# Fitting a nanobody to a helical face of a DUF4326 protein

This site on the DUF4326 domain-containing protein from Ravarandavirus mixes aliphatic and aromatic side chains with polar and charged ones, mostly on helices. A binder has to cover the greasy surface without leaving polar groups buried and unpaired. All structures and binding effects here come from computation, not measurement.

Target sequence: MQPPIIIASQRNLSPLLGYTDVRCDRASVLGNPFELTHESQRPQVCAAYKDYFGRNLVASIFTPGEPVKVGSYGLQIARTFKNPTPQQFVAELNRLYDLALSGVKLRLLCWCKPLPCHVDTIQEYLLFSIGYKVEIAPCQIKLF

Starting nanobody (VHH): EVQLVESGGGLVQAGGSLRLSCVASGITGNLVGMAWYRQPPGNERDWVATIDGEYTEYADSVKGRFTVSRDNAKNTLYLQMNSLEPEDTATYYCWDERRDIWGQGTLVTVSS

Co-folded model of the target and the binder:
């Protein structure tokens, strides 16, 4: 059984039958605000995105019209960052959730794979949300 | 057809503890964006705590005393309330954000 949600890099992307492609780069409201200026920053950028992600989830309840402030992470902010409100951010997550729950298989697109990236956070959240379990089986070491 | 039912409320002395439960039925997937609200007698509903995936947040008035959690196998949301104060007296409600569904509430009375 194929995983309901996978990640692929847009670099040399090939068609994949049975999956719907979803952009999660900066063309999306889910795009990573934090620019990776040195490879050594990758863990910090991924951690910052995870915190930013969680802040959008919670802020959508109290401060839905105010974008989450990204300046406090000490990282360079990409010029193409859309700066969404928490409601805009969560609305896109809900759209993806509804698709996945209905049985549509998603391929989330980034530019960074196979290296860790912000889309790992998005995938983990969506898989959890739909109740997908990564079973402890010898042949399931990776979701791909 | 999703329903939320709170339980675990009651009378407790100041400094005491209670654990509230919110059982969801009729859902597909996991409990995801869920919150606890409370309505003190004669007042508006106030936000208490939110849990969404692994992310939690608390109102300043309960931070450090209350803990929200969930048990996905039981479709149950919990609110552990410690060091209760008379100001915590309220009817406590759980809320499912995605479905905009409220439970009927459970009353907590904290006596001094």
């Amino acid at each position: 059984m194929q995983p309901p949600i996978i990640i692929a890099s847009q670099r040399n992307l090939s068609p994949l039958l049975g999956y719907t492609d979803v952009r999660c780069d900066r063309a999306s409201v889910l795009g990573n605000p934090f620019e990776l200026t040195h490879e050594s920053q990758r863990p910090q950028v991924c951690a910052a995105y995870k915190d930013y992600f969680g802040r959008n989830l919670v802020a959508s309840i109290f401060t839905p019209g105010e974008p989450v402030k990204v300046g406090s992470y000490g990282l360079q902010i990409a010029r193409t960052f859309k700066n969404p409100t928490p409601q805009q951010f969560v609305a896109e997550l809900n759209r993806l959730y509804d698709l996945a729950l209905s049985g549509v298989k998603l391929r989330l697109l980034c530019w960074c794979k196979p290296l860790p990236c912000h889309v790992d956070t998005i995938q983990e959240y969506l898989l959890f949300s739909i109740g997908y379990k990564v079973e402890i089986a010898p042949c399931q070491i990776k979701l791909f | 057809e999703v329903q939320l039912v709170e339980s675990g409320g009651g009378l407790v002395q100041a400094g005491g503890s209670l654990r509230l439960s919110c059982v969801a039925s009729g859902i597909t997937g996991n409990l995801v964006g869920m919150a606890w609200y409370r309505q003190p007698p004669g007042n508006e509903r106030d936000w208490v705590a939110t849990i969404d995936g692994e992310y939690t947040e608390y109102a300043d008035s309960v931070k450090g005393r209350f803990t929200v959690s969930r048990d996905n196998a039981k479709n149950t949301l919990y609110l552990q309330m410690n060091s209760l104060e008379p100001e915590d007296t309220a009817t406590y409600y759980c809320w499912d954000e995605r479905r905009d569904i409220w439970g009927q509430g459970t009353l907590v009375t904290v006596s001094s």

Numbering is sequential along each chain, with no antibody scheme. Substitutions are always in the binder, and each variant is compared with the parent, the best design so far.

## Tyr55Phe, Trp95Ser and Glu97Phe

In CDR2, Tyr55 lies against target Lys50, Phe53, Gly54 and Leu57. In CDR3, Trp95 and Glu97 touch target Ile61, and Glu97 hydrogen-bonds to target Ser60. For this binder, the three substitutions are predicted to help binding greatly, and the variant becomes the parent.

Phe55 keeps the same neighbors, Ser95 makes no lasting contact, and Phe97 meets target Ile61, as binder Tyr37 and Trp47 now do. A less polar setting plausibly suits that isoleucine, though no substitution can take sole credit.

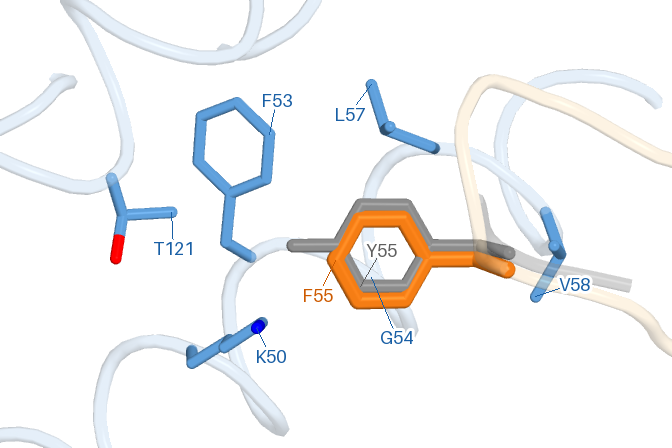
Tyr55Phe, with the old side chain gray, the new one orange, and target residues including Lys50, Phe53 and Leu57 blue. In every panel, a dashed line is a polar contact in that particular model; a bond that most other predictions lack is treated as absent in the text.

## Asn30Gly and Glu54Asn

Asn30 in CDR1 hydrogen-bonds to the target backbone at Phe128 and Ser129, while Glu54 in CDR2 forms a salt bridge with target Lys50. With this pair tried, modelled binding drops.

The binder shifts, Gly30 only grazes the target, and Asn54 sits by target Glu124 and Phe128. The lost polar links probably help position the loops.

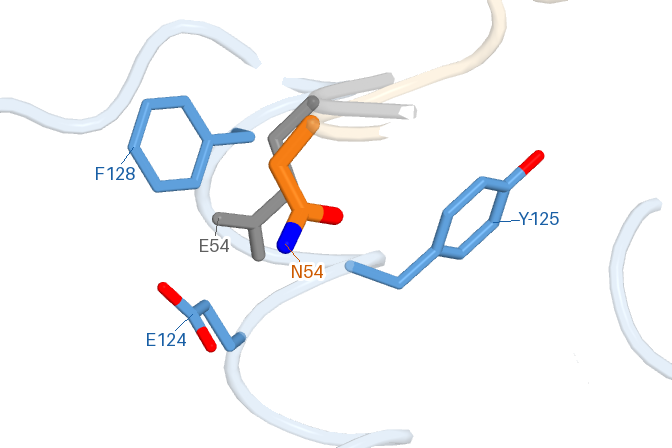
Glu54Asn near target Glu124, Tyr125 and Phe128, with the parent overlaid on the variant's pose.

## Gly29Tyr, Asp52Gly and Phe55Tyr

Gly29 in CDR1 skims target Ser129 to Gly131. Asp52 in CDR2 touches target Leu57 and hydrogen-bonds to target Tyr125, and Phe55 covers the helix bearing target Lys50. The variant is predicted to bind the target far worse.

No reliable bound arrangement emerges. Losing the Asp52 hydrogen bond is one possible cause.

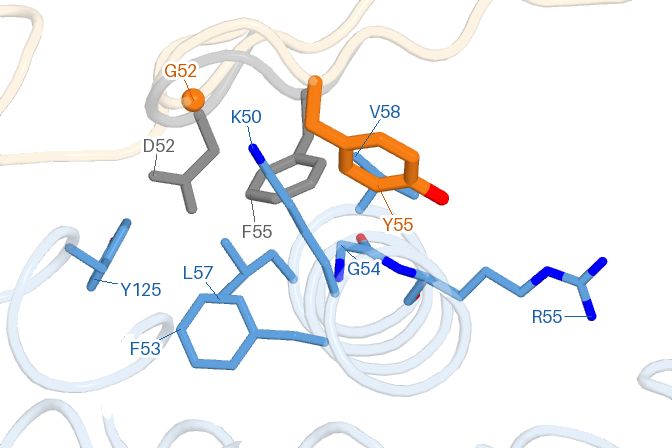
Phe55Tyr and Asp52Gly, overlaid on the parent's pose, near target Lys50, Leu57 and Tyr125.

## Val32Phe and Arg98Asn

Val32 in CDR1 rests on target Tyr125, Phe128 and Ser129. Arg98 in CDR3 touches target Val90 and hydrogen-bonds to target Asn94 and Tyr125. Under these substitutions, computed affinity moves sharply downward.

The variant cannot be placed with confidence. Asparagine may be too short to reach arginine's partners, but the two changes are not separated.

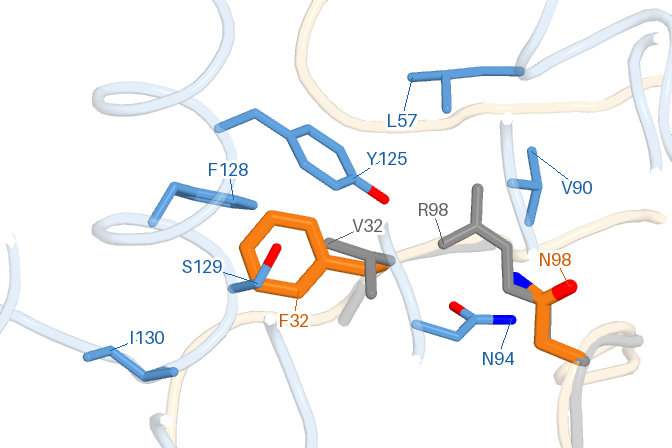
Arg98Asn and Val32Phe, overlaid on the parent's pose, near target Asn94, Tyr125 and Phe128.

## Thr56Gly and Arg99Val

Thr56 in CDR2 only brushes target Val58, as Arg99 in CDR3 does target Tyr97. In the prediction, the variant looks like a far worse binder than the parent.

Its position on the target is uncertain, and such faint contacts do not explain the loss.

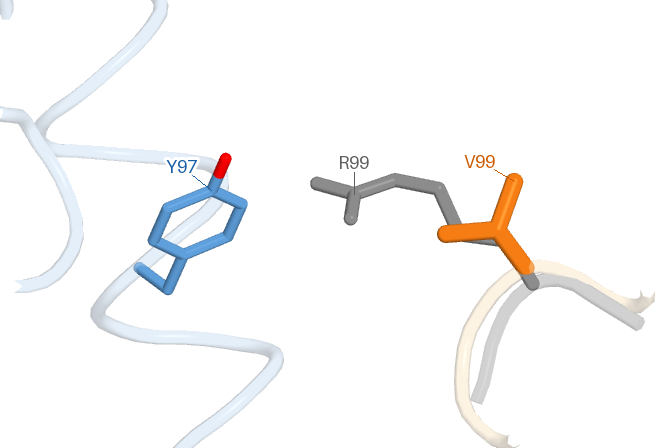
Arg99Val, overlaid on the parent's pose, beside target Tyr97.

## Val32Tyr and Glu57Ile

Val32 sits against target Tyr125, Phe128 and Ser129, and Glu57 in CDR2 against target Val58. For this binder, the pair is predicted to hinder binding severely.

No dependable complex results. Burying an unpaired tyrosine hydroxyl or losing the glutamate could be responsible.

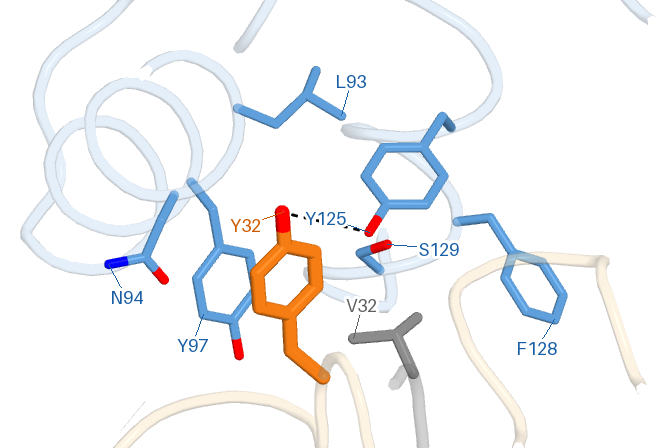
Val32Tyr among target Tyr97, Tyr125, Phe128 and Ser129.

## Gly29Thr and Gly53Trp

Both glycines scarcely reach the target, Gly29 near its Ser129 to Gly131 stretch and Gly53, in CDR2, near its Tyr125 and Phe128. With these substitutions tried, modelled binding rises, and both carry forward.

Thr29 hydrogen-bonds to target Tyr97 and touches target Ile130. Trp53 spans two target helices, meeting Lys50, Phe53 and Leu57 on one and Thr121, Glu124, Tyr125 and Phe128 on the other. Filling this space likely outweighs binder Phe55's withdrawal from target Phe53 and Leu57.

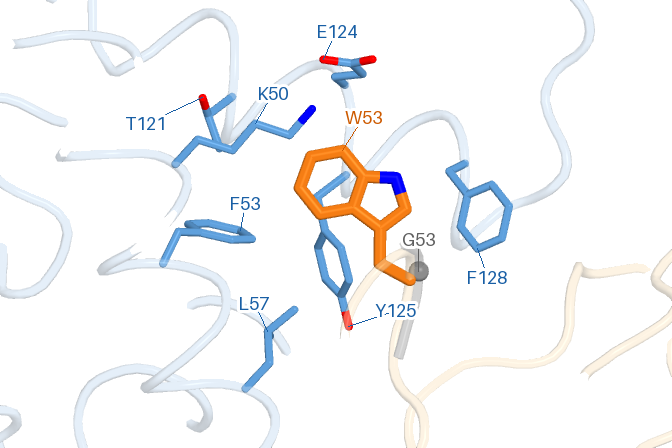
Gly53Trp among target Lys50, Phe53, Leu57, Tyr125 and Phe128.

## Thr29Phe, Asp52Tyr and Arg98Ile

All three original residues hydrogen-bond to the target: Thr29 to its Tyr97, Asp52 to its Tyr125, and Arg98 to its Asn94 and Tyr125. The variant is expected to bind the target far worse.

Phe29 hardly makes contact, while Tyr52 and Ile98 both lean on target Leu57. That packing apparently cannot replace the lost hydrogen bonds.

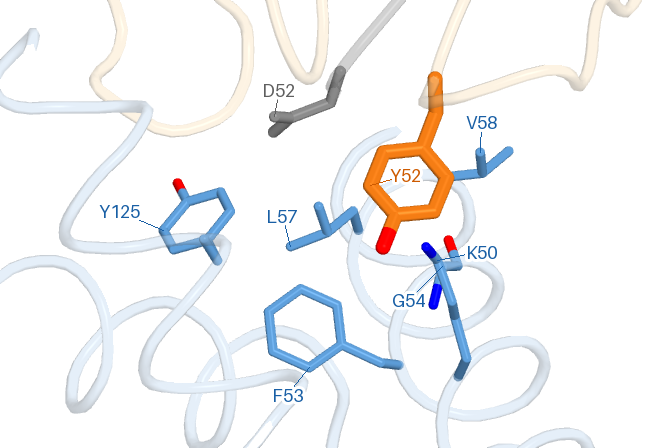
Asp52Tyr near target Gly54, Leu57 and Tyr125.

## Trp53Ser and Phe55Ile

Trp53 bridges the two helices, and Phe55 touches target Lys50 and Gly54. Under this pair, predicted affinity moves steeply downward.

No trustworthy placement is found. Serine presumably leaves most of the indole's space empty, and losing the second ring may add to the cost.

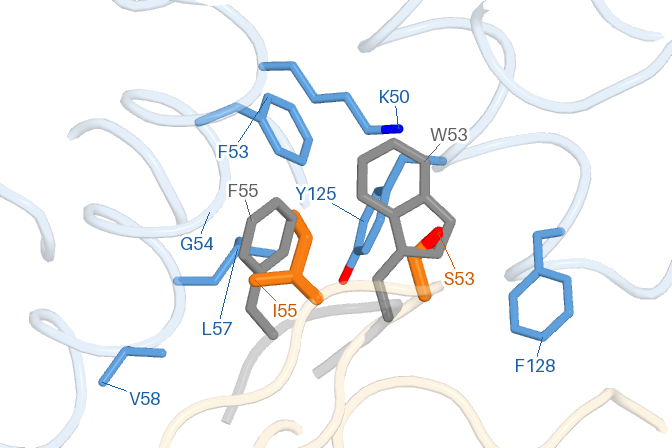
Trp53Ser and Phe55Ile near target Lys50, Leu57, Tyr125 and Phe128.

## Asn30Tyr and Phe55Tyr

Asn30 hydrogen-bonds to the backbone of target Phe128, and Phe55 lies on target Lys50 and Gly54. As modelled, the variant looks like a worse binder than the parent.

Tyr30 touches target Phe128 and Gly131 without that bond, while Tyr55 gains one to the backbone of target Lys50. Binder Arg99 trades its hydrogen bond with target Tyr97 for a salt bridge with target Asp98. The new links seem not to repay those lost.

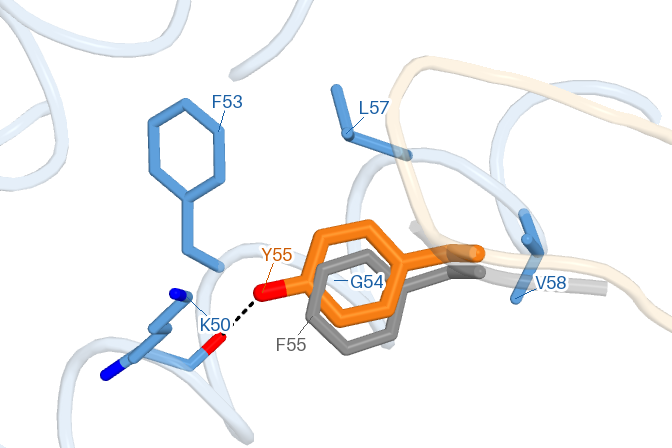
Phe55Tyr beside target Lys50, Gly54 and Leu57.

## Asp52Tyr, Glu54Gln and Arg98Tyr

Asp52 and Arg98 both hydrogen-bond to target Tyr125. Glu54 pairs with target Lys50 but lies near the like charge of target Glu124. For this binder, the set is predicted to hinder binding.

Gln54 hydrogen-bonds to both charged residues, Tyr52 touches target Leu57 and Ile61, and Tyr98 hydrogen-bonds to target Asp98. Losing the salt bridge and the bonds to target Tyr125 may outweigh any relief of repulsion.

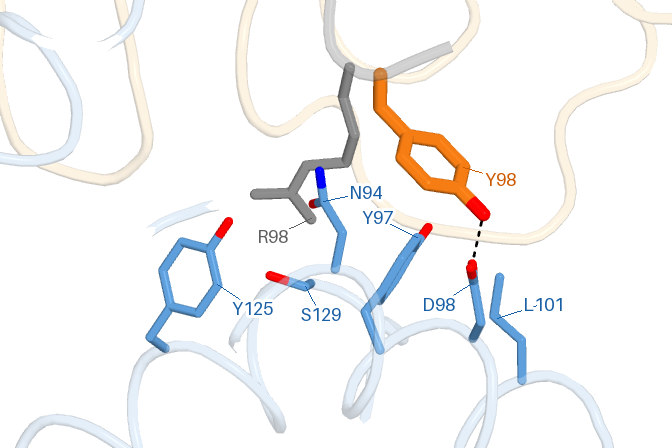
Arg98Tyr near target Asn94, Tyr97, Asp98 and Tyr125.

## Leu31Ile and Arg99Leu

Leu31 in CDR1 grazes target Phe128, and Arg99 hydrogen-bonds to target Tyr97. With this pair tried, computed binding drops sharply.

Ile31 remains marginal, Leu99 has no stable partner, and binder Asp52 loses its packing against target Tyr125. The missing arginine bond is a likely contributor, although isoleucine could also reshape CDR1.

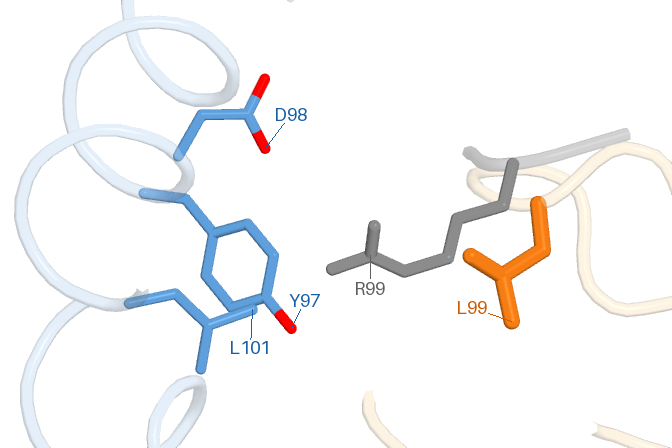
Arg99Leu near target Tyr97, Asp98 and Leu101.

## Thr29Val and Asp52Thr

Thr29 and Asp52 hydrogen-bond to target Tyr97 and Tyr125, respectively. The variant is predicted to bind the target much worse.

Val29 still touches target Ile130 and Thr52 still touches target Leu57, but both bonds disappear. Valine has no hydroxyl and threonine no carboxylate, which suggests that packing alone is insufficient across this pair.

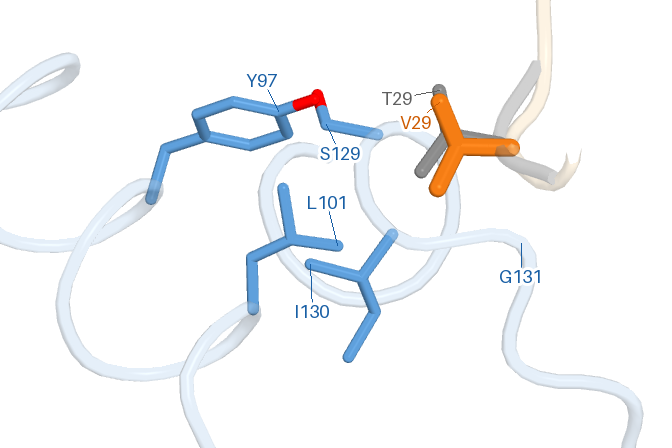
Thr29Val near target Tyr97, Leu101 and Ile130.

## Val32Phe and Ser95Trp

Val32 touches target Phe128 and Ser129, while Ser95 has no consistent contact. Under these substitutions, predicted affinity moves upward, and the variant becomes the parent.

Phe32 additionally reaches target Tyr97 and Tyr125, and the restored Trp95 covers target Ile61. Both plausibly bury more nonpolar surface. In hindsight, the earlier loss with Val32Phe may reflect Arg98Asn or the different parent, and the first gain may owe little to Trp95Ser.

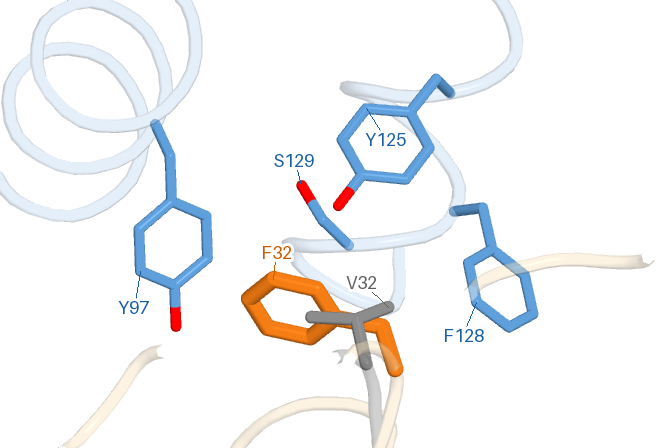
Val32Phe among target Tyr97, Tyr125, Phe128 and Ser129.

## Phe55Trp, Glu57Arg and Arg99Asn

Phe55 contacts target Lys50 and Gly54, Glu57 contacts target Val58, and Arg99 hydrogen-bonds to target Tyr97. By prediction, the variant looks like a much worse binder than the parent.

Trp55 adds contact with target Asp51, Arg57 stays on target Val58, and Asn99 loses touch. The lost hydrogen bond may matter, as may the charge reversal at position 57.

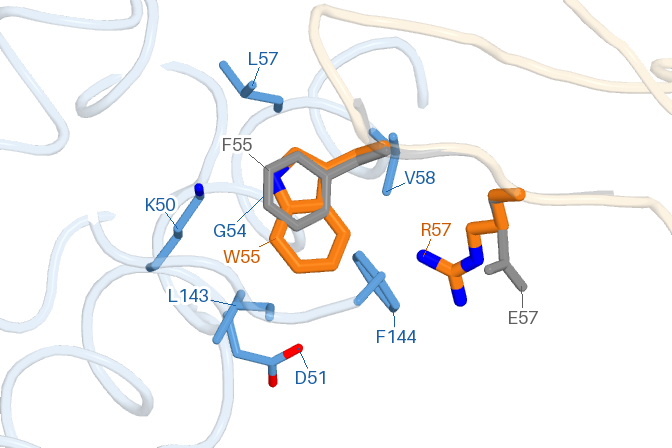
Phe55Trp and Glu57Arg near target Lys50, Asp51, Gly54 and Val58.

## Ala35Ser, Asp52Ser and Glu54Pro

Ala35 in CDR1 lightly contacts target Ile61, Asp52 bonds to target Tyr125, and Glu54 pairs with target Lys50. For this binder, the set is expected to hinder binding strongly.

The bound geometry is unresolved. Removing both carboxylates probably costs their polar links, and proline may distort CDR2.

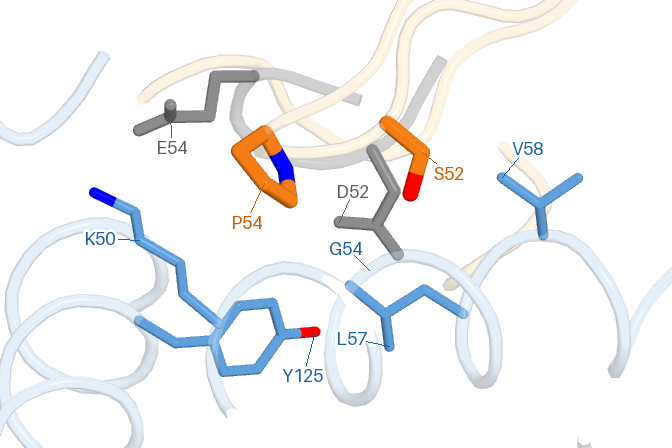
Asp52Ser and Glu54Pro near target Lys50, Leu57 and Tyr125.

## Thr29Gly and Trp53Gly

In this parent, Thr29 rests on target Leu101 and Ile130, and Trp53 lies between the helices. With both returned to glycine, modelled binding drops steeply.

Neither glycine does more than skim the target. New contacts from binder Asn30 and Asn72 to target Phe128 apparently cannot offset the lost packing.

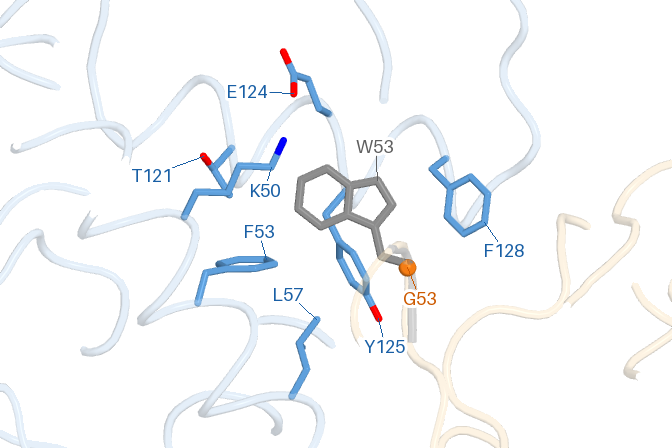
Trp53Gly among target Phe53, Leu57, Tyr125 and Phe128.

## Glu54Ser and Thr56Pro

Glu54 forms its salt bridge with target Lys50, and Thr56 just reaches target Val58. The variant is predicted to bind the target worse.

Neither new residue holds a contact. The salt bridge may be worth keeping despite nearby target Glu124, though proline's backbone constraint could also contribute.

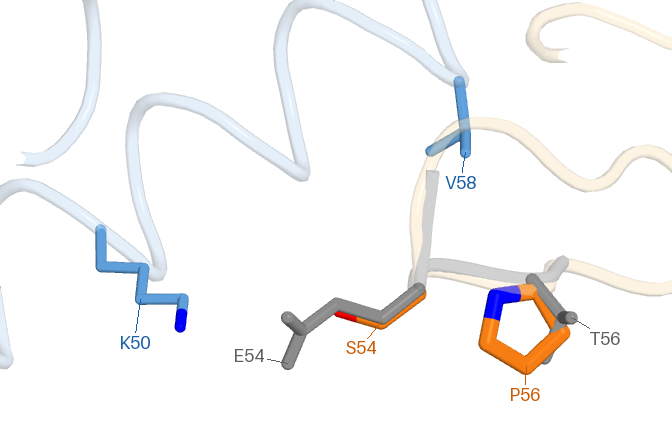
Glu54Ser and Thr56Pro near target Lys50 and Val58.

## Gly29Thr, Val32Phe, Gly53Trp, Tyr55Phe and Glu97Phe together

The best design is the Val32Phe and Ser95Trp variant, which carries these five net substitutions. Its complex is modelled with confidence, and it is predicted to bind far better than the start.

Final sequence: EVQLVESGGGLVQAGGSLRLSCVASGITTNLFGMAWYRQPPGNERDWVATIDWEFTEYADSVKGRFTVSRDNAKNTLYLQMNSLEPEDTATYYCWDFRRDIWGQGTLVTVSS

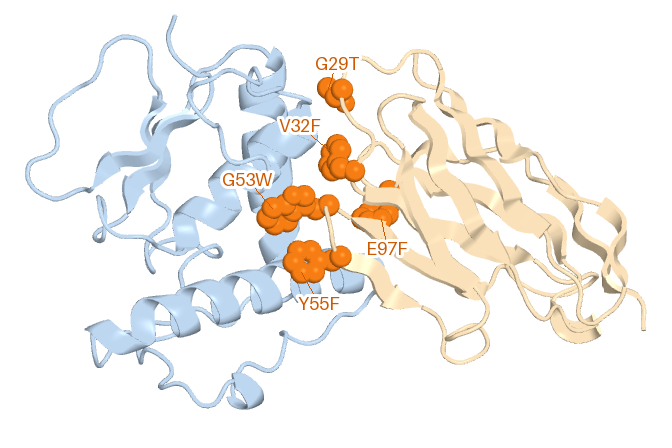
The final complex, with the target pale blue, the binder pale orange, and side chains that differ from the start as orange spheres.

## What this target wants

The predictions favor aromatic side chains over the target's nonpolar patches: binder Trp53 between the helices, Phe55 beside it, Phe32 against target Tyr97, Tyr125 and Phe128, and binder Trp47, Trp95 and Phe97 around target Ile61. A small threonine suits binder position 29.

They also favor keeping specific polar residues: binder Asn30 for the backbone of target Phe128, Asp52 for target Tyr125, Glu54 for target Lys50, and Arg99 for target Tyr97. Binder Glu57 and Arg98 also appear worth retaining, although they only pack against the target in the final complex.

The predictions disfavor shrinking Trp53 or trading these polar residues away, even for larger rings that make new contacts. Because every variant combines substitutions, each single-position preference remains an inference.